# Substitutions in a minibinder against the Lon protease 2 proteolytic domain

The starting design is a 64-residue helical minibinder directed at the proteolytic domain of Lon protease 2 from Borreliella burgdorferi. The prediction does not place it on the target with any confidence. All structures here are computed, and each statement about binding comes from assessing a modelled interface, not from a measurement.

Target sequence: IDSSGFVYGLAWTNYGGTVLPVEATKFEKKGDIILTGSLGAIMKESAQLAYSIVKTYSSKLNFDVKESPEIHLHFPEGATPKDGPSAGITIATAIASILSDKKVPLDLAMTGEVTLKGFVLPVGGIKEKVLAAYRNGISKVILPKDNKKDYSKLPEEVKDNIDVKFVSSLEEVFDYLNII

Starting binder sequence: DLEREISLRRLARVVGIAGDDEEKWQEAMASLRINEPPEYVEPYKGMTLAEMRALLKERGFPPP

Backbone model:
Amino acid sequence: IDSSGFVYGLAWTNYGGTVLPVEATKFEKKGDIILTGSLGAIMKESAQLAYSIVKTYSSKLNFDVKESPEIHLHFPEGATPKDGPSAGITIATAIASILSDKKVPLDLAMTGEVTLKGFVLPVGGIKEKVLAAYRNGISKVILPKDNKKDYSKLPEEVKDNIDVKFVSSLEEVFDYLNII
Amino acid sequence: DLEREISLRRLARVVGIAGDDEEKWQEAMASLRINEPPEYVEPYKGMTLAEMRALLKERGFPPP
């Protein structure tokens, strides 16, 4: 199975942190984004922002922005309501992955809010999110640089078993993943 | 501090999504309360859209 367009995010819930799978596929026609998976308004806005940002990388991703395809983003765990901006880099990465036909490692997860200019902003729930990654066998995480202090408060056992990459821009995410 | 900055940035986005619609504002706040740690939302629960706009303006967040 082709894992292009598949990315793990990290989410906070009332029951603790969870790994948030995101799937993207593209159609052979121009269009915008179709979203499924019980998403709230903030998450829907984040998806629109993410595609707009990814389009600015069109030359590095080897697609023609004038021929931007319709993208379907799906959050497979549809019974759990999902909202908030913390999946911004996750969504952008899923879109970039499917557009470039490059895979994201399946032992990696990420969280972070993204601005239209591609800045990665800090998010809440870092402890619960990283613990969820650890418990689910994730060995690599990408976190906002401005959450470094929150990460440092985690137990040493977790920090010793997770490779962390701190980022302040979406370009750093794509470069680290060899998508650009 | 960082928690307050994160909270206000999220709330500013929600204000933008809601526009002038108080019902949309309250629905989005309810969604944040179950999707964000309580420390980021609880200080602002019960605020109306108008109250939140005033707070954001006071803190230097421009209207959406």

Each mutant is compared with the parent sequence, meaning the best design up to that point. Substitutions always refer to the binder.

## Helices 1 and 2 and the following loop

L32F is disfavored by the calculation. It replaces an aliphatic side chain in binder helix 2 with a larger aromatic one. Neither version has a reliable placement on the target, so contacts cannot explain the result, and Leu32 stays.

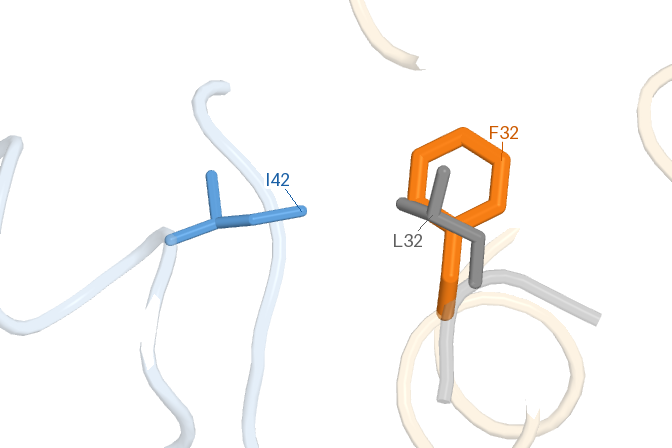
The L32F substitution beside target Ile42, with the old side chain in gray, the new one in orange and the target in blue. Only one of the repeated predictions is pictured each time, with dashes for its possible hydrogen bonds; a bond that most other predictions lack is treated as absent in the text.

R13H is predicted to weaken binding. Histidine is shorter than the arginine it replaces in helix 1 and is mostly uncharged at neutral pH. The docking is uncertain both before and after, and the parent sequence is kept.

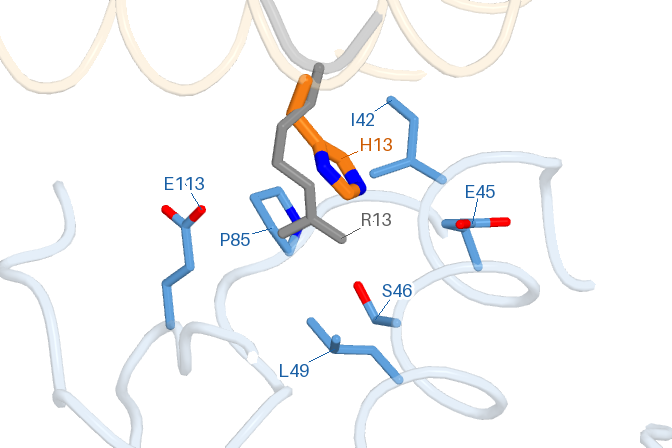
R13H with target residues including Ile42, Glu45, Ser46 and Glu113.

V14P+S31G gives a predicted loss. Proline in helix 1 removes a backbone hydrogen-bond donor, and glycine in helix 2 adds flexibility. Either could destabilize its helix, but their effects cannot be separated, and the complex remains poorly defined.

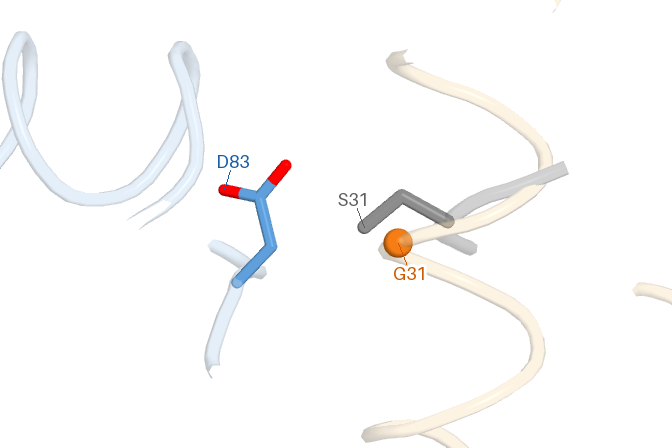
The S31G substitution with target Asp83.

For P38L, the predicted effect is negative. Leucine lifts the backbone restraint that proline imposes on the loop after helix 2. A looser loop is a possible cause, although there is no dependable interface to inspect. The starting design remains the parent sequence.

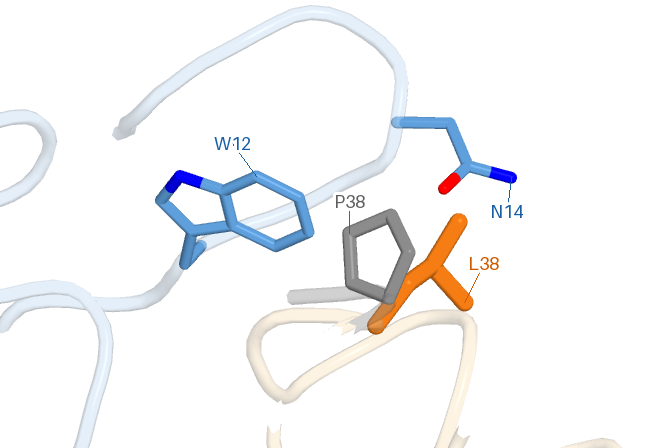
P38L with target Trp12 and Asn14.

The M29F mutant is expected to be a stronger binder. It now adopts a defined position on the target, yet Phe29 in binder helix 2 makes no consistent contact across the interface. The benefit is presumably indirect, with the rigid ring perhaps improving packing within the binder. M29F is carried forward.

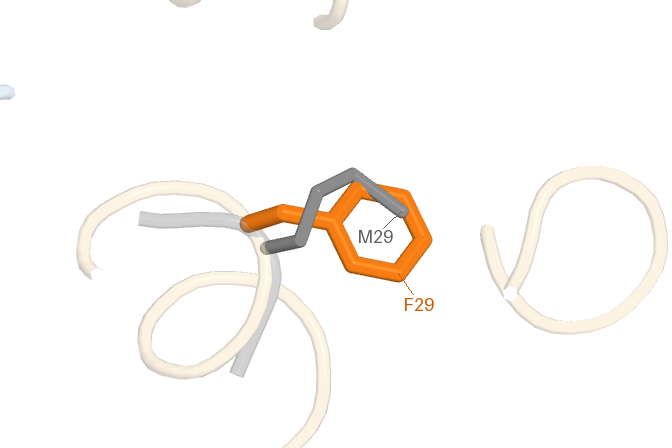
The M29F site, with no target residue near enough to be drawn.

R33A+I34A brings a predicted gain. In binder helix 2, position 33 has no persistent target contact as arginine or alanine. Ile34 grazes target Trp12 and Asn14, whereas Ala34 grazes only Trp12. The contacts therefore explain little, and the preference of alanine for helices may matter more. Both substitutions enter the parent sequence, with their separate contributions unknown.

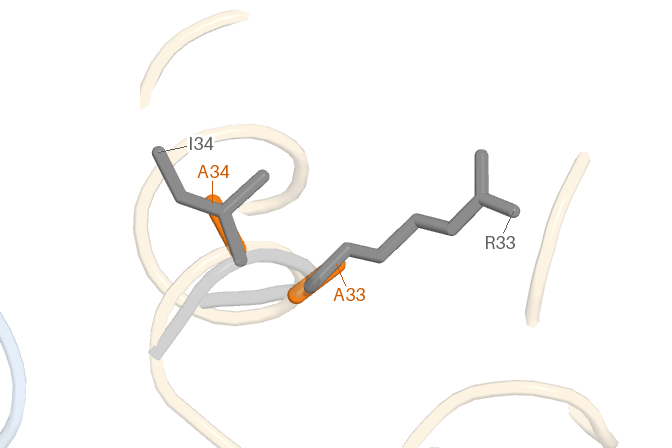
R33A+I34A, with no target residue within drawing distance.

## Contacts around target Asp83 and Glu113

R10L+N35M is predicted to weaken binding. In helix 1, binder Arg10 lies against target Pro85 and Val123, hydrogen-bonds to Ser86 and forms a salt bridge with Glu113. Leucine keeps only the Pro85 contact. In helix 2, Met35 rests on target Asp83, as asparagine does. Elsewhere, binder Arg9 and Pro37 gain packing with target Glu113 and Gly125, respectively, while binder Ile17 loses target Glu45. Either substitution could be responsible, and neither is kept.

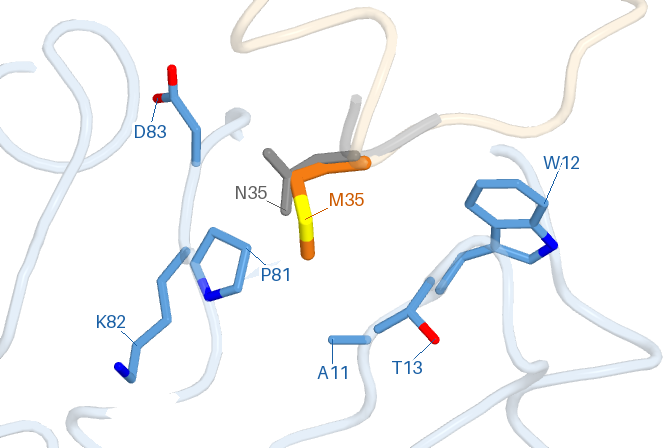
N35M with target residues including Trp12, Pro81, Lys82 and Asp83.

R13E leaves predicted binding essentially unchanged. Binder Arg13 forms salt bridges with target Glu45 and Glu113 and a hydrogen bond with Ser46. Glutamate instead packs against target Ile42 and Pro85 and brings a like charge near Glu113, while binder Arg10 loses target Val123. Such a charge reversal would ordinarily be costly, and the contacts do not explain why it is tolerated. The parent sequence retains Arg13.

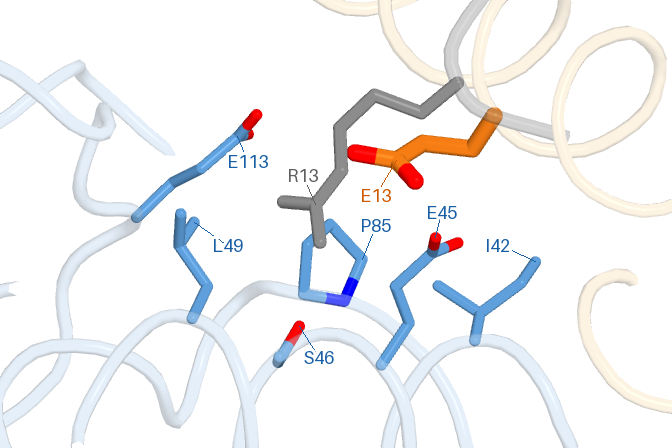
R13E with target residues including Ile42, Glu45, Pro85 and Glu113.

N35D produces a large predicted loss. Binder Asn35 sits against target Asp83, whereas the aspartate mutant can no longer be placed reliably. Because the side chains are nearly the same shape, repulsion between the new carboxylate and target Asp83 is a likely cause.

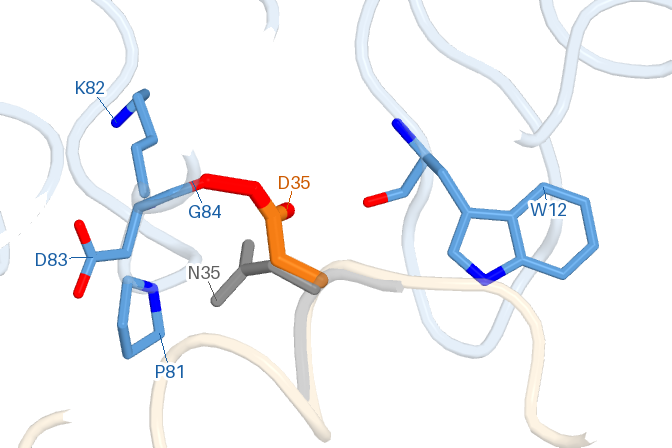
N35D with target Trp12 and the segment from Pro81 to Gly84.

N35S is disfavored by the calculation. Serine trades the packing against target Asp83 for a hydrogen bond to its backbone, which apparently does not make up for the smaller side chain. Taken with N35D, this suggests that both the size and the neutrality of asparagine suit the site. Binder Asn35 is retained.

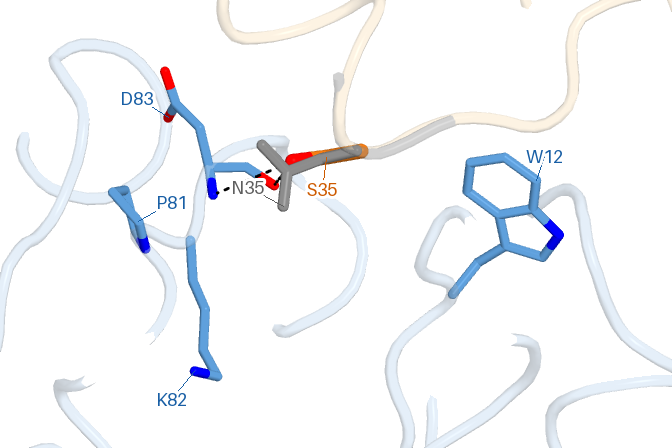
N35S with target Trp12, Pro81, Lys82 and Asp83.

## Packing around target Ile42, Gly124 and Trp12

The I17V+E36I mutant is expected to be a much weaker binder. In the parent sequence, Ile17 of helix 1 packs against target Ala41, Ile42 and Glu45, while loop residue Glu36 only brushes target Trp12, Pro85 and Ser86. The mutant has no well-defined docking. Valine may be too short for the hydrophobic patch, or the branched isoleucine may distort the binder loop. Both substitutions are dropped.

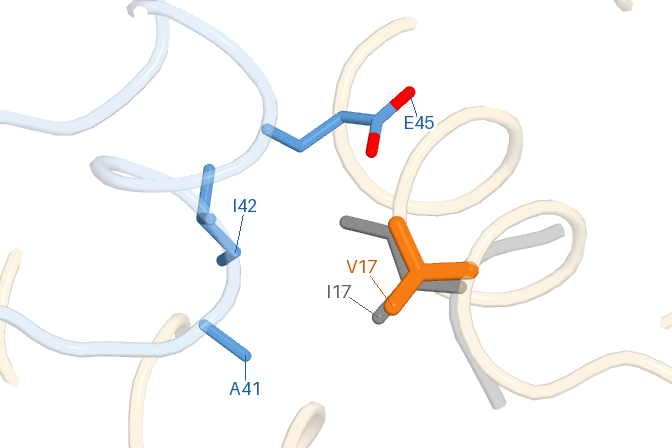
I17V with target Ala41, Ile42 and Glu45.

For L32I+Y40W, the predicted effect is strongly negative. Binder position 32 still contacts target Ile42, and tryptophan at loop position 40 adds target Val123 to the existing Gly124 contact. Binder Arg13 and Pro37 also gain packing with target Ile42 and Gly124, respectively.

However, binder helix 1 loses the packing of Ile6 on target Val123, the hydrogen bond from Arg9 to the target Pro122 backbone, and that from Arg10 to target Ser86. The bulky indole may displace helix 1, although the branching of Ile32 could also disturb helix 2. The parent sequence is unchanged.

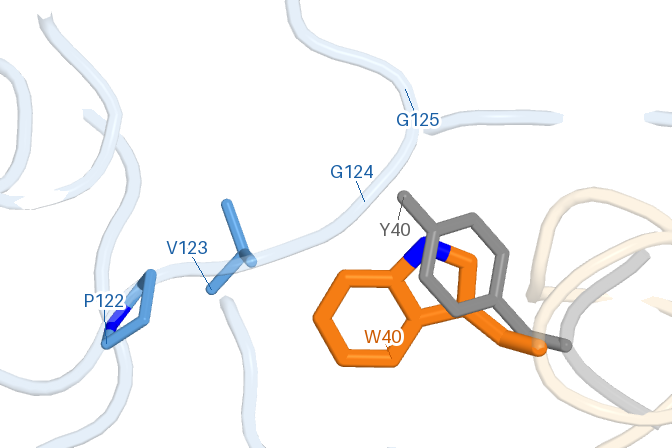
Y40W with target Pro122, Val123, Gly124 and Gly125.

A34L is about neutral in the calculation. Leucine, like alanine, makes only glancing contact with target Trp12, so extra hydrophobic bulk at this edge of helix 2 seems to add little. Binder Ala34 stays.

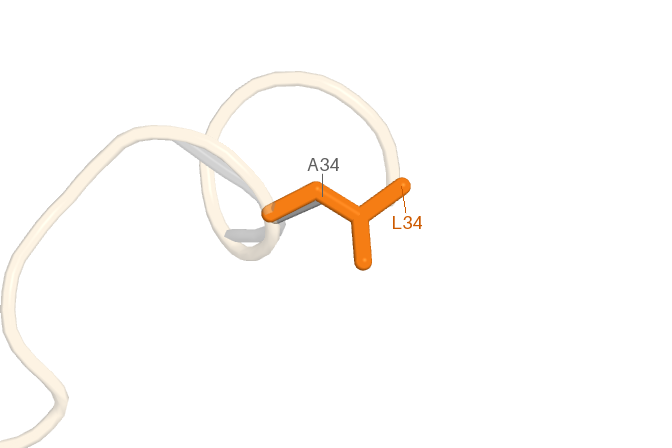
The A34L site, with no target residue close enough to be shown.

## The helices and loop, within and behind the contact surface

W25Y is predicted to strengthen binding. Neither ring at this helix 2 position is in steady contact with the target. Binder Arg13 gains packing with target Ile42, while binder Arg10, Val14 and Ile17 lose packing with target Val123, Ile42 and Glu45, respectively. These shifts do not clearly account for the gain, but the smaller ring may let the helices settle differently. W25Y joins the parent sequence.

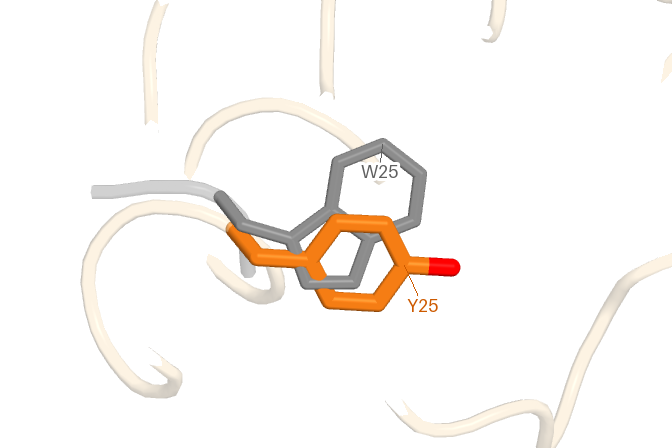
The W25Y site, with no target residue near enough to appear.

R10S is favored by the calculation. Binder Arg10 packs against target Pro85, hydrogen-bonds to Ser86 and pairs with Glu113, whereas serine only skims target Ile42 and Pro85. Binder Arg13 also loses its packing with target Ile42. The lost contacts do not explain a gain. One possibility is that a small polar residue relieves crowding near target Glu113, which binder Arg9 and Arg13 can also reach. R10S is carried forward.

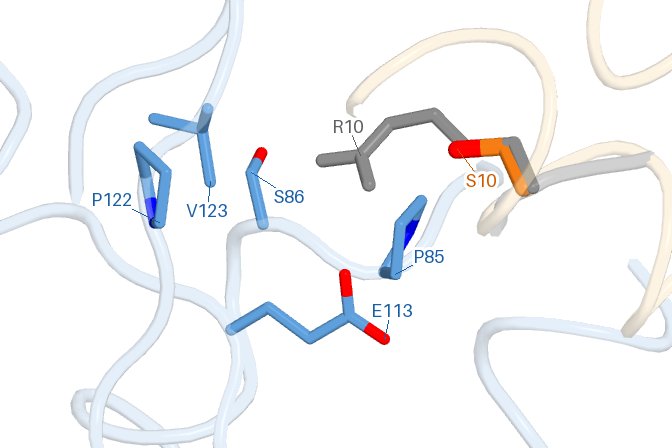
R10S with target Pro85, Ser86, Glu113, Pro122 and Val123.

P37V gives a large predicted loss. Valine, like proline, lies against target Trp12, but the neighboring contacts change. Binder Glu36 gains packing with target Gly84 and Pro85 and a hydrogen bond to the Ser86 backbone, while binder Asn35 loses target Lys82. Proline probably holds the loop in a shape that valine cannot maintain, and Pro37 is kept.

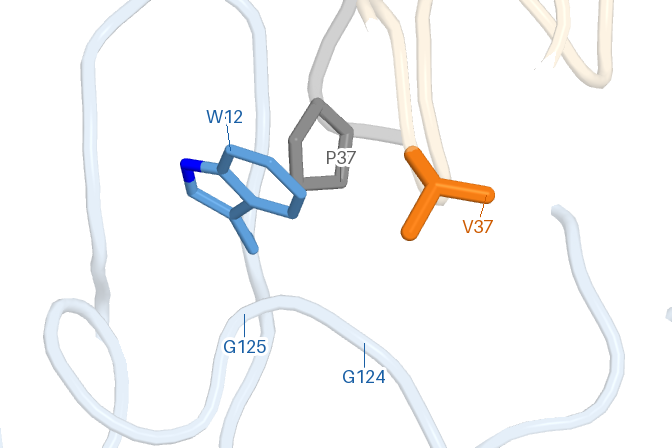
P37V with target Trp12, Gly124 and Gly125.

## The interface as a whole

The best design is R10S+W25Y+M29F+R33A+I34A. It is expected to be a much stronger binder than the starting design, and its interface is predicted with confidence.

Final binder sequence: DLEREISLRSLARVVGIAGDDEEKYQEAFASLAANEPPEYVEPYKGMTLAEMRALLKERGFPPP

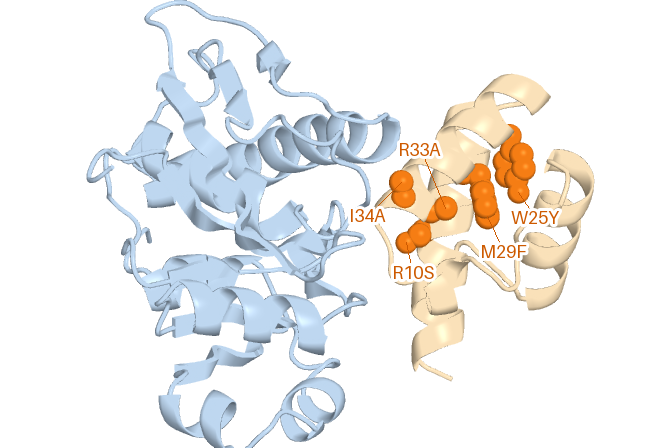
The final complex, with the target in pale blue, the binder in pale orange and the side chains that differ from the start as orange spheres.

The modelled interface is carried by residues present from the start. On binder helix 1, Leu2 and Ile6 cover target Pro122, Ile6 also reaches target Val123, and Ile17 lies on target Ala41 and Ile42. Between these hydrophobic patches, binder Arg9 packs along target Leu121 and Glu113, pairs with the latter and hydrogen-bonds to the Pro122 backbone. Binder Arg13 forms salt bridges with target Glu45 and Glu113 and hydrogen bonds with Ser46 and the Ile42 backbone.

On binder helix 2, Ser31 hydrogen-bonds to target Asp83, Leu32 meets target Ile42, and Asn35 rests on target Lys82 and Asp83. In the binder loop, Pro37 and Pro38 lie against target Trp12, and Tyr40 covers target Gly124.

The predictions thus favor a binder that keeps aliphatic side chains at positions 2, 6, 17 and 32, a neutral amide at 35 and prolines at 37 and 38. Arginines at 9 and 13 complement the acidic part of the target, although the charge at 13 appears dispensable and positions 2, 6 and 9 are untested. Around this surface, the calculation prefers serine to arginine at 10, and favors Tyr25, Phe29 and the Ala33 and Ala34 pair, all with little or no target contact.

The predictions most clearly disfavor a negative charge at binder position 35 and valine in place of Pro37. Paired substitutions also argue, less directly, against helix-breaking residues, a shorter side chain at 17 and a larger ring at 40. Against this target, they favor preserving the shape of the binding face and adjusting the residues around it over simply adding contacts.